# Minibinder against a Gammaproteobacteria acetyltransferase: swap-by-swap notes

The target was an acetyltransferase from a Gammaproteobacteria bacterium; the stretch used may be only one domain of it.

Target sequence: MLLKLTESDYLVEVLEIEELLDPTQAAFTGRLNVGEEMPEADKFIKQQVCFPSGEPLPRCWRDAHYRDHELERDD

Starting minibinder sequence: SKRERLLKKLAEKLKKFEKEFERVMEVFYKFAKKYLKKGKITKEEVKKAKKQITRSMERELESIIDEFFRSQ

Structure prediction before any mutation:
């Protein structure tokens, strides 16, 4: 799965999809997709990336508590 | 031959894409199911995120196919 660095045209290959979709993780393991070179895996902060279209990541992947203000009851 | 190498490379990329898409959707539904049950996300949020993932993965597939035809 490919994402984009928000402030550049560089793509990031997602290596650990569970980290990306897990709202308790601030970062995920990925790799810059730069031409013919294969850089080493690195950690990317979710705020640094967006979808290749430029759309932001869903908040439910970035913040485990974003609805806690609205959902104070466990019903 | 060059053609045989390109066809093998395409097949490998398509197989990798299929496995990746299956894994992405498995993980997506795992977290969606968990957080829907807890009331921390809504069905509308799940549908929107699913569309964004699907659109992104479709672009990856199109790029794989386009790269193959450009290299022939």
């Amino acid at each position: 799965m490919l994402l984009k660095l928000t402030e550049s045209d560089y793509l990031v290959e997602v290596l650990e999809i569970e980290e990306l979709l897990d709202p308790t993780q601030a970062a995920f393991t990925g790799r810059l997709n730069v031409g013919e070179e294969m850089p080493e895996a690195d950690k990317f902060i979710k705020q640094q990336v967006c979808f290749p279209s430029g759309e932001p990541l869903p908040r439910c992947w970035r913040d485990a508590h974003y609805r806690d203000h609205e959902l104070e009851r466990d019903d | 031959s060059k053609r045989e190498r390109l066809l093998k490379k395409l097949a490998e990329k398509l197989k990798k894409f299929e496995k990746e898409f299956e894994r992405v959707m498995e993980v997506f539904y795992k977290f969606a199911k968990k957080y829907l049950k807890k009331g921390k996300i809504t069905k509308e949020e799940v549908k929107k995120a699913k569309k964004q993932i699907t659109r992104s993965m479709e672009r990856e597939l199109e790029s794989i196919i386009d790269e193959f035809f450009r290299s022939q």

Every structure, contact and binding outcome on this page was computed, and none was measured in a laboratory.

## p.Phe31Trp and p.Gln52Leu

The first mutant carried p.Phe31Trp in helix 1 and p.Gln52Leu in helix 2. It was predicted to bind better than the starting design and became the parent for what followed.

Phe31 had packed against Leu21 and Asp22 of the target. Trp31 kept Leu21, reached across to the target's Cys60 and Trp61, and added a hydrogen bond from its side chain to the backbone of Leu21. On helix 2, Gln52 had rested on the target's Phe51, while Leu52 touched Phe51, Glu55 and Pro58. A salt bridge between the binder's Lys30 and the target's Glu18 disappeared. A likely reason for the gain is that both swaps put more nonpolar surface against a largely nonpolar patch, but they were made together and their shares can't be separated.

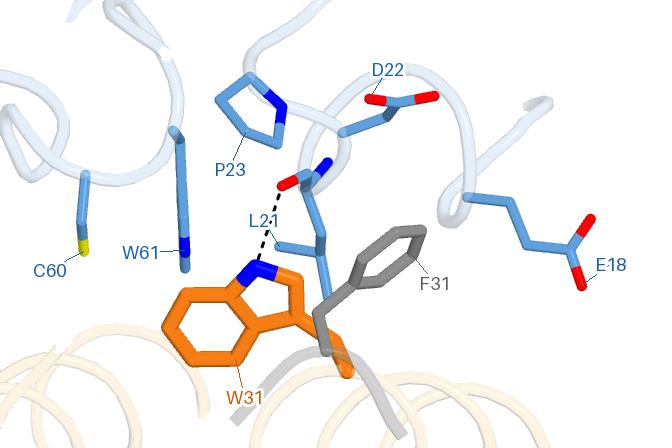
Close-up of p.Phe31Trp near target residues Leu21, Asp22, Cys60 and Trp61, with the old side chain in gray, the new one in orange and the target's residues in blue. Each close-up shows one of several predicted models, with close polar atoms joined by dashes; the description keeps to bonds found in a majority of the models.

## p.Ser56Thr

This mutant had a single swap, p.Ser56Thr, in helix 2. Predicted binding was improved, and the mutant replaced the parent.

In the parent, the side chain of Ser56 hydrogen-bonded to the backbone of the target's Leu2 and lay against Phe51. Thr56 gave up both and packed on the target's Pro52 instead. Nearby, the binder's Glu60 moved its hydrogen bond from the backbone of Met1 to that of Leu2, so Leu2 still had a polar partner. Threonine's extra methyl group probably suits the nonpolar ring of Pro52, and the swap was small enough to leave the surroundings largely intact.

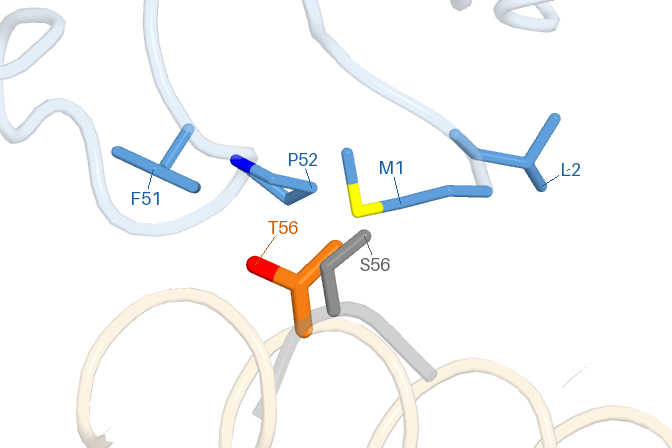
Close-up of p.Ser56Thr near target residues Met1, Leu2, Phe51 and Pro52.

## p.Ile53Phe

Here the only swap was p.Ile53Phe, in the middle of helix 2. It was predicted to weaken binding severely, so the parent stayed in place.

The contacts give little warning of this. Ile53 had packed on the target's Met1 and Trp61, and Phe53 still did. The binder's Tyr35 even picked up a hydrogen bond to the target's Asp22, and Thr56 reached Met1. The one recorded loss was the contact between the binder's Ile41 and the target's Cys60. Phenylalanine may simply be too bulky for this spot, but the listed contacts don't explain so large a drop.

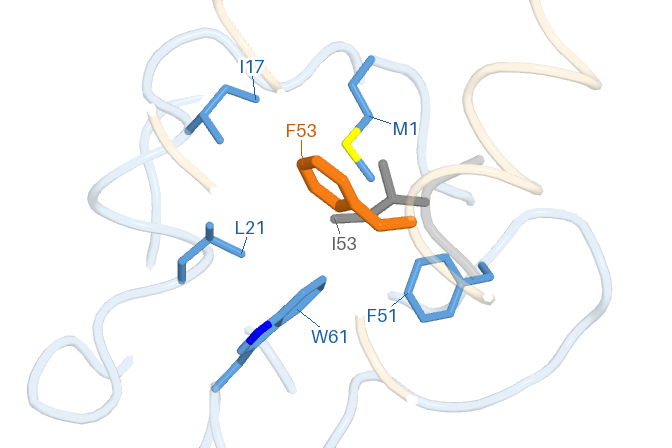
Close-up of p.Ile53Phe near target residues Met1, Leu21, Phe51 and Trp61.

## p.Val24Leu, p.Val27His, p.Trp31Phe and p.Glu60Tyr

Three swaps in helix 1, p.Val24Leu, p.Val27His and p.Trp31Phe, were joined by p.Glu60Tyr in helix 2. The mutant was predicted to bind far worse and was dropped.

In the parent, Val24 packed on the target's Met1 and Ile17, and Val27 on Ile17 and Glu18. Trp31 covered Leu21, Cys60 and Trp61, while Glu60 lay on Met1 and Leu2 and hydrogen-bonded to the Leu2 backbone. The modelled complex was too uncertain to say which of these contacts survived. One plausible contributor is Phe31, which cannot make the side-chain hydrogen bond that Trp31 made, but four simultaneous swaps leave the blame unassigned.

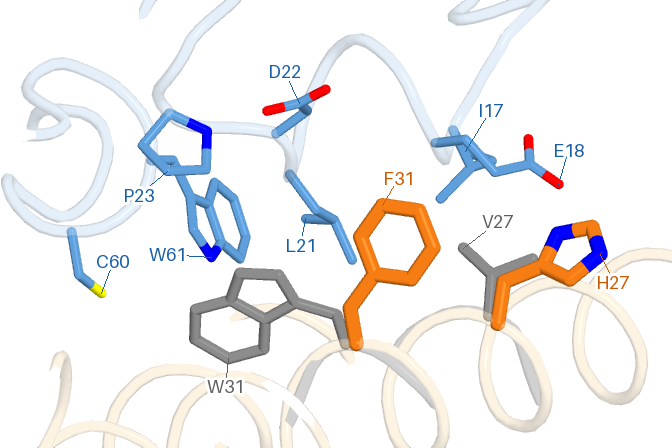
Close-up of p.Trp31Phe and p.Val27His laid onto the parent's pose, near target residues Ile17, Glu18, Leu21, Cys60 and Trp61.

## p.Glu45Lys

This mutant changed one residue near the start of helix 2, p.Glu45Lys. It was expected to reduce affinity by a large margin, and the parent was kept.

Glu45 had hydrogen-bonded to the target's Tyr66. With Lys45, the prediction no longer gave a dependable placement of the binder, so there are no new contacts to compare. The swap turned a negative side chain into a positive one close to the target's Arg67, and repulsion between like charges is a reasonable explanation. Since nothing else changed, the predicted loss belongs to this swap.

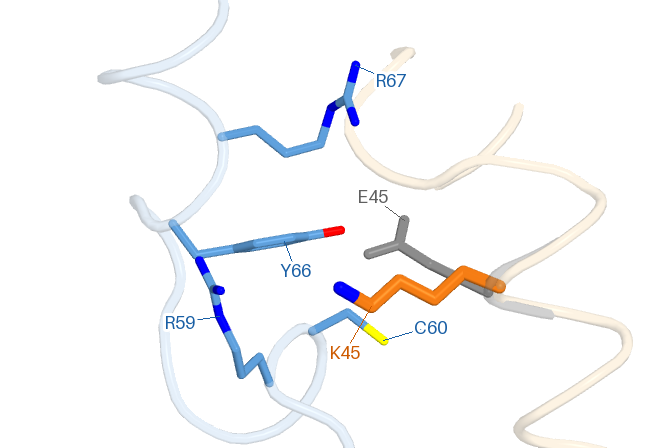
Close-up of p.Glu45Lys laid onto the parent's pose, near target residues Arg59, Cys60, Tyr66 and Arg67.

## p.Arg23Ile and p.Trp31Leu

Both swaps, p.Arg23Ile and p.Trp31Leu, fell in helix 1. Predicted binding was sharply reduced, and the parent carried on.

Arg23 had only grazed the target's Val14, Leu15 and Ile17, and Ile23 held no lasting contact at all. Trp31 had more to lose. Leu31 still packed on the target's Leu21, and touched Glu18 and Asp22, but it let go of Cys60 and Trp61 and of the hydrogen bond to the Leu21 backbone. The salt bridge from Lys30 to the target's Glu18 returned without rescuing the prediction. Leucine's smaller, non-aromatic side chain probably covers this patch poorly, though p.Arg23Ile may have contributed.

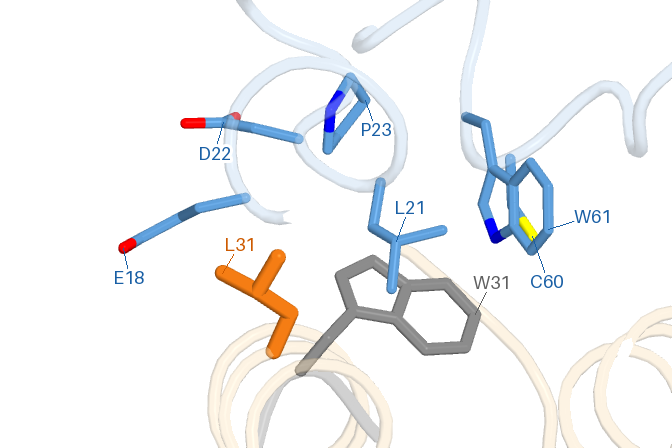
Close-up of p.Trp31Leu near target residues Glu18, Leu21, Asp22, Cys60 and Trp61.

## p.Ala49Val

A single swap, p.Ala49Val, enlarged a small side chain in helix 2. Predicted binding was essentially unchanged, and the parent was retained.

Ala49 had packed on the target's Trp61. Val49 kept that contact and added Pro58. Elsewhere, the binder's Phe28 lost its contact with Leu21, and Ile53 lost Met1. The additional nonpolar contact may have been offset by those losses, which would fit the flat result.

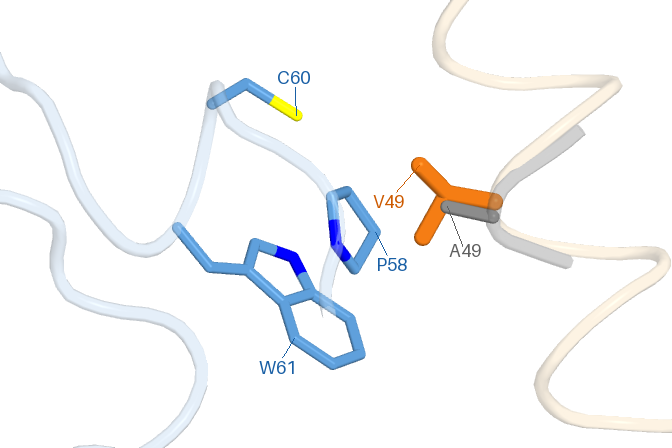
Close-up of p.Ala49Val near target residues Pro58, Cys60 and Trp61.

## p.Glu20His, p.Glu45Ala, p.Arg55Glu and p.Glu60Arg

This mutant combined p.Glu20His in helix 1 with p.Glu45Ala, p.Arg55Glu and p.Glu60Arg in helix 2. It was predicted to bind much worse than the parent, which remained the reference.

Three of the four original residues held polar contacts: Glu20 with the backbone of the target's Met1, Glu45 with Tyr66, and Glu60 with the backbone of Leu2. The binder's Arg55 only brushed the target's Glu55. No reliable arrangement emerged for the mutant. Placing a negative Glu55 on the binder near the target's own negative Glu55 was probably unfavorable, but the other three swaps could each have mattered.

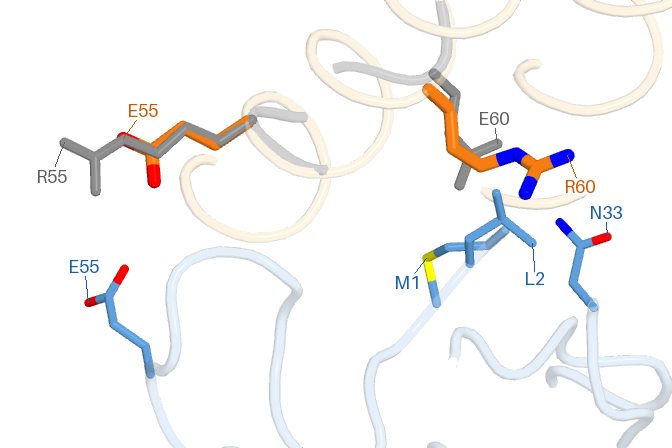
Close-up of p.Glu60Arg and p.Arg55Glu laid onto the parent's pose, near target residues Met1, Leu2, Asn33 and Glu55.

## p.Phe17His and p.Glu45Asp

The pair here was p.Phe17His in helix 1 and p.Glu45Asp in helix 2. Binding was predicted to stay about level, and the parent was not replaced.

Position 17 had no lasting contact with the target before or after the swap. Asp45 kept the hydrogen bond to the target's Tyr66 that Glu45 had made. The binder's Thr42 also came to rest on Arg67, and Leu52 on Pro58. The steady prediction is consistent with position 45 keeping its negative charge, in contrast to the lysine swap there.

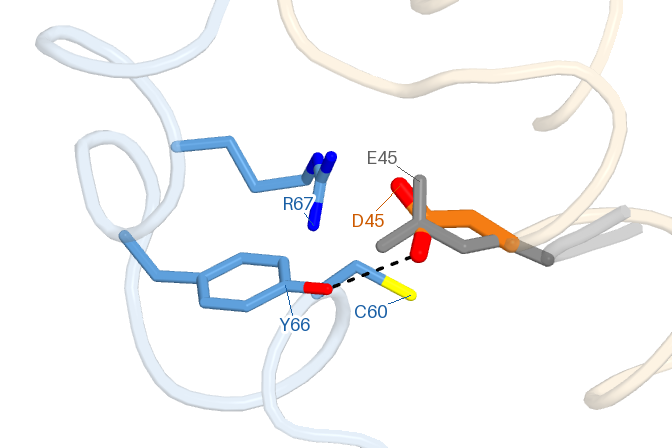
Close-up of p.Glu45Asp near target residues Cys60, Tyr66 and Arg67.

## p.Arg23Ile, p.Trp31Leu, p.Thr56Val and p.Glu60Leu

Helix 1 received p.Arg23Ile and p.Trp31Leu, and helix 2 received p.Thr56Val and p.Glu60Leu. Together they were predicted to weaken binding greatly, and the parent stood.

The first two swaps repeated an earlier pair. The new ones altered Thr56, which had packed on the target's Pro52, and Glu60, which had packed on Met1 and Leu2 while hydrogen-bonding to the Leu2 backbone. The model offered no trustworthy interface for the result. Leucine's side chain cannot form hydrogen bonds, so the polar links made by Trp31 and Glu60 were probably lost, but the individual effects remain tangled.

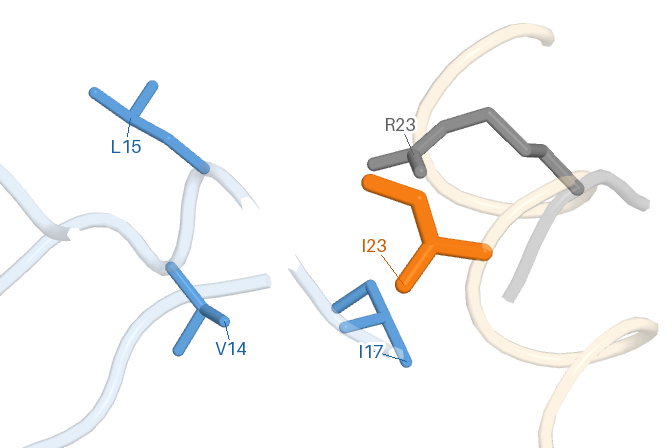
Close-up of p.Arg23Ile laid onto the parent's pose, near target residues Val14, Leu15 and Ile17.

## p.Phe28Ile and p.Ile41Phe

This mutant paired p.Phe28Ile in helix 1 with p.Ile41Phe in the loop between the helices. Affinity was expected to fall a long way, and the parent was left as it was.

Phe28 had packed on the target's Leu21, and Ile41 on Cys60. The mutant's predicted pose was too unsure to show what replaced those contacts. Isoleucine is smaller than phenylalanine and not aromatic, so it may have covered Leu21 less well. The larger side chain at 41 is an equally open suspect.

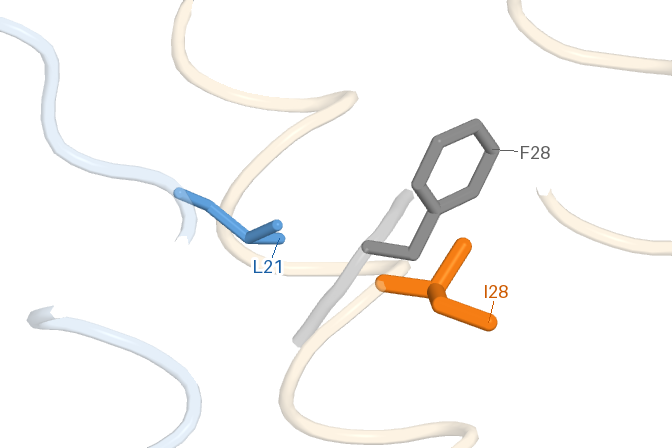
Close-up of p.Phe28Ile laid onto the parent's pose, near target residue Leu21.

## p.Val24Tyr and p.Leu52Met

One swap was made in each helix: p.Val24Tyr in the first and p.Leu52Met in the second. The mutant was predicted to bind worse, though the drop was not among the largest, and the parent was kept.

On paper the contacts looked sound. Tyr24 still packed on the target's Met1 and Ile17 and gained a side-chain hydrogen bond to the backbone of Val14. Met52 stayed on Phe51 and Glu55, as Leu52 had, and the binder's Thr56 also reached Met1. The contacts therefore don't account for the decline, and neither swap can be singled out.

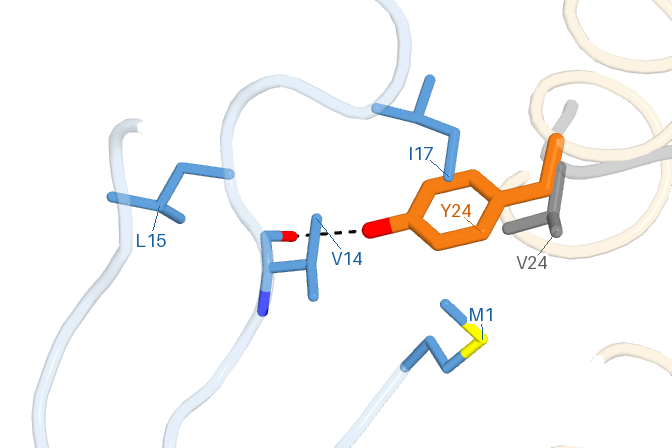
Close-up of p.Val24Tyr near target residues Met1, Val14, Leu15 and Ile17.

## p.Glu20Ala, p.Val27Ala, p.Tyr35His and p.Ile41Ser

Helix 1 took p.Glu20Ala, p.Val27Ala and p.Tyr35His, while the loop took p.Ile41Ser. Predicted binding was very much reduced, and the parent was unaffected.

Glu20 had hydrogen-bonded to the backbone of the target's Met1. Val27 had packed on Ile17 and Glu18, Tyr35 on Pro23, and Ile41 on Cys60. No believable pose was available for the mutant. Three of the swaps cut back nonpolar side chains or made them more polar, which probably weakened the grip on this face, but the contribution of each is unknown.

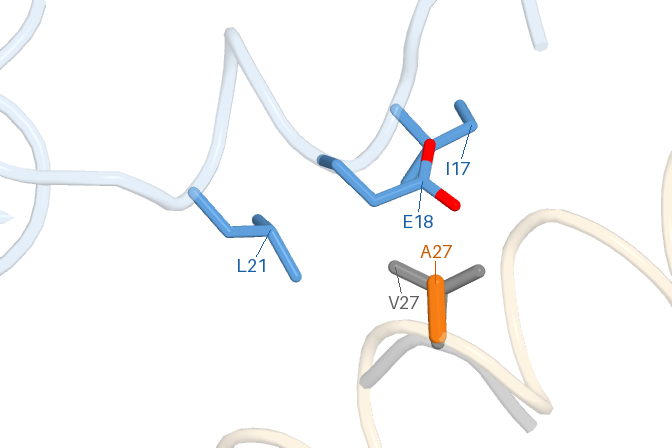
Close-up of p.Val27Ala laid onto the parent's pose, near target residues Ile17, Glu18 and Leu21.

## p.Phe28Leu and p.Trp31Leu

Two neighboring aromatic residues in helix 1 were replaced through p.Phe28Leu and p.Trp31Leu. The mutant was predicted to bind far worse, so the parent remained.

Phe28 had packed on the target's Leu21, whereas Leu28 made only light contact with it. Leu31 held Leu21 and gained Asp22, but lost Cys60, Trp61 and the hydrogen bond to the Leu21 backbone. The binder's Val27 moved onto Leu21, Lys30 regained its salt bridge with Glu18, and Tyr35 hydrogen-bonded to Asp22. These gains evidently did not compensate in the prediction, perhaps because so much aromatic surface had gone.

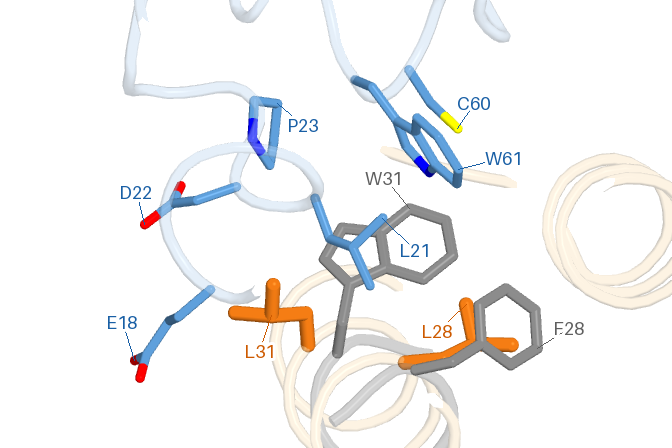
Close-up of p.Trp31Leu and p.Phe28Leu near target residues Glu18, Leu21, Asp22, Cys60 and Trp61.

## p.Val24Ile, p.Phe28Glu, p.Tyr35Asn and p.Leu52Arg

This mutant had p.Val24Ile, p.Phe28Glu and p.Tyr35Asn in helix 1, with p.Leu52Arg in helix 2. It was expected to reduce affinity drastically, and the parent was carried on.

The original side chains had all made nonpolar contacts: Val24 with the target's Met1 and Ile17, Phe28 with Leu21, Tyr35 with Pro23, and Leu52 with Phe51 and Glu55. The mutant's placement could not be predicted with confidence. A charged glutamate facing Leu21 is a likely problem, since burying charge against a nonpolar residue is costly, but it was only one change of four.

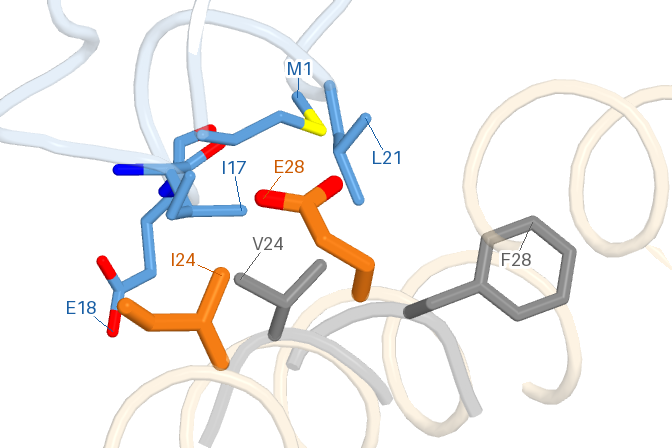
Close-up of p.Val24Ile and p.Phe28Glu laid onto the parent's pose, near target residues Met1, Ile17, Glu18 and Leu21.

## p.Lys40Arg, p.Ile41Thr, p.Glu45Asp and p.Lys51Arg

The loop received p.Lys40Arg and p.Ile41Thr, and helix 2 received p.Glu45Asp and p.Lys51Arg. This mutant was predicted to strengthen binding and became the new parent.

Lys40 had merely skimmed the target's Ala64, Tyr66 and Arg67. Arg40 hydrogen-bonded to His65 and formed a salt bridge with Asp68. Thr41 exchanged Ile41's packing on Cys60 for a hydrogen bond to Tyr66, and Asp45 both hydrogen-bonded to Tyr66 and packed on it. Position 51 stayed clear of the target. The binder's Phe28 also reached Trp61, and Thr42 reached Arg67. Polar and charged side chains seem to suit this polar edge of the target, but the gain belongs to the set, not to any one swap.

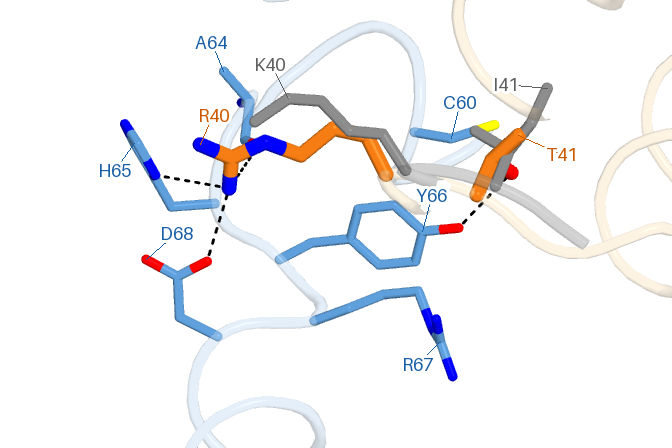
Close-up of p.Lys40Arg and p.Ile41Thr near target residues Cys60, His65, Tyr66, Arg67 and Asp68.

## p.Lys48Glu and p.Glu60Asp

Both swaps, p.Lys48Glu and p.Glu60Asp, were in helix 2. Predicted binding was practically the same as before, and the parent held its place.

Lys48 had made no lasting contact, while Glu48 put a negative charge near the target's Glu55. Asp60 only skirted Met1 and Leu2, without the hydrogen bond that Glu60 had made to the Leu2 backbone. In return, the binder's Arg51 formed a salt bridge with Glu55, Ala49 reached Pro58, and Thr56 traded Pro52 for Met1. Aspartate's shorter side chain may explain the looser contact at 60, and the new contacts may have balanced it.

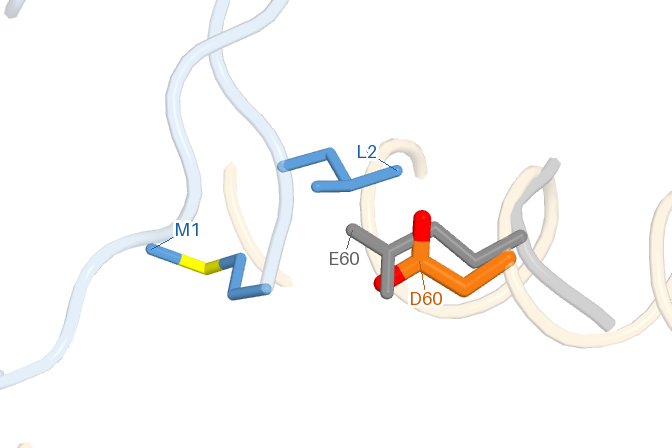
Close-up of p.Glu60Asp near target residues Met1 and Leu2.

## p.Ser63Met

The swap p.Ser63Met lay toward the end of helix 2. It left predicted binding effectively unaltered, and the parent was kept.

Neither Ser63 nor Met63 made a lasting contact with the target, and no other contact changed. A residue that doesn't meet the target has little direct means of affecting the interface, which fits the result.

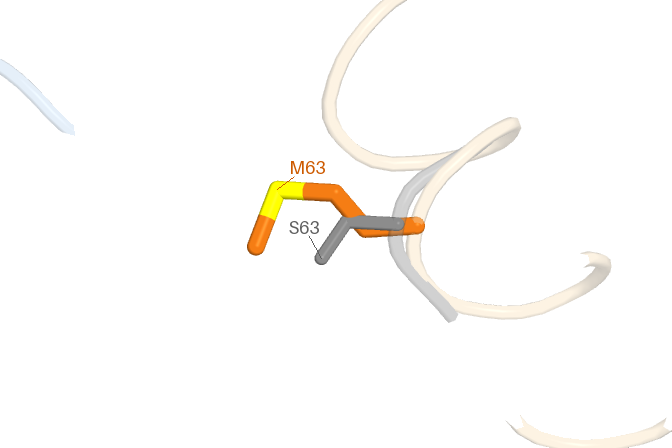
Close-up of p.Ser63Met, with no target residue close enough to be drawn.

## The best design

The best design was the parent left standing at the end. It combined p.Phe31Trp, p.Gln52Leu, p.Ser56Thr, p.Lys40Arg, p.Ile41Thr, p.Glu45Asp and p.Lys51Arg, and was predicted to bind far better than the starting design.

Final minibinder sequence: SKRERLLKKLAEKLKKFEKEFERVMEVFYKWAKKYLKKGRTTKEDVKKAKRLITRTMERELESIIDEFFRSQ

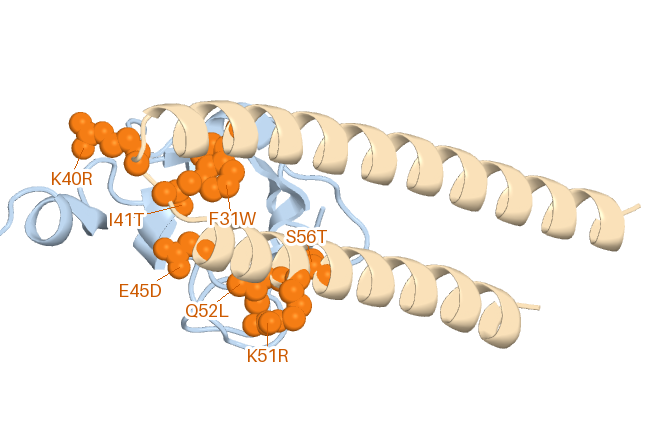
The whole final complex, with the target in pale blue, the binder in pale orange and the side chains that differ from the start as orange spheres.

## What this target wants from a binder

The predictions favor a nonpolar, partly aromatic helix 1. Trp31 is its centerpiece, covering the target's Leu21, Cys60 and Trp61 while hydrogen-bonding to the Leu21 backbone. Every mutant that replaced it with leucine or phenylalanine was predicted to do much worse, always alongside other swaps. Phe28 beside it also looks best left aromatic, and Val24 and Val27 best left as valine, with the same caveat. Tyr35 packs on Pro23, and its replacements were tried only in larger sets.

Around the target's His65 to Asp68, the predictions favor polar and charged partners: Arg40 for Asp68, Thr41 for Tyr66, and an acidic residue at 45. Lysine at 45 is the clearest thing to avoid, because it was tested alone. Aspartate and glutamate both appear workable there.

Helix 2 calls for compact, mostly nonpolar side chains. Ile53 should stay, since phenylalanine alone was predicted to be very damaging. Thr56 was favored over serine in a direct comparison, and position 49 accepted either alanine or valine. Leu52 arrived in a favorable pair and fits the nonpolar surface near Phe51.

At the target's first residues, Glu20 and Glu60 offer hydrogen bonds to the backbone. Aspartate at 60 was tolerated alongside another swap, so that particular bond may not be essential. Arg55 sits opposite the target's Glu55 and forms a salt bridge with it in the final model, so a positive charge makes sense there.

Positions 17 and 63 lie away from the target, and changes there brought no predicted gain. The predictions favor spending effort on the contacting positions, and changing few of them at a time so that each effect can be read.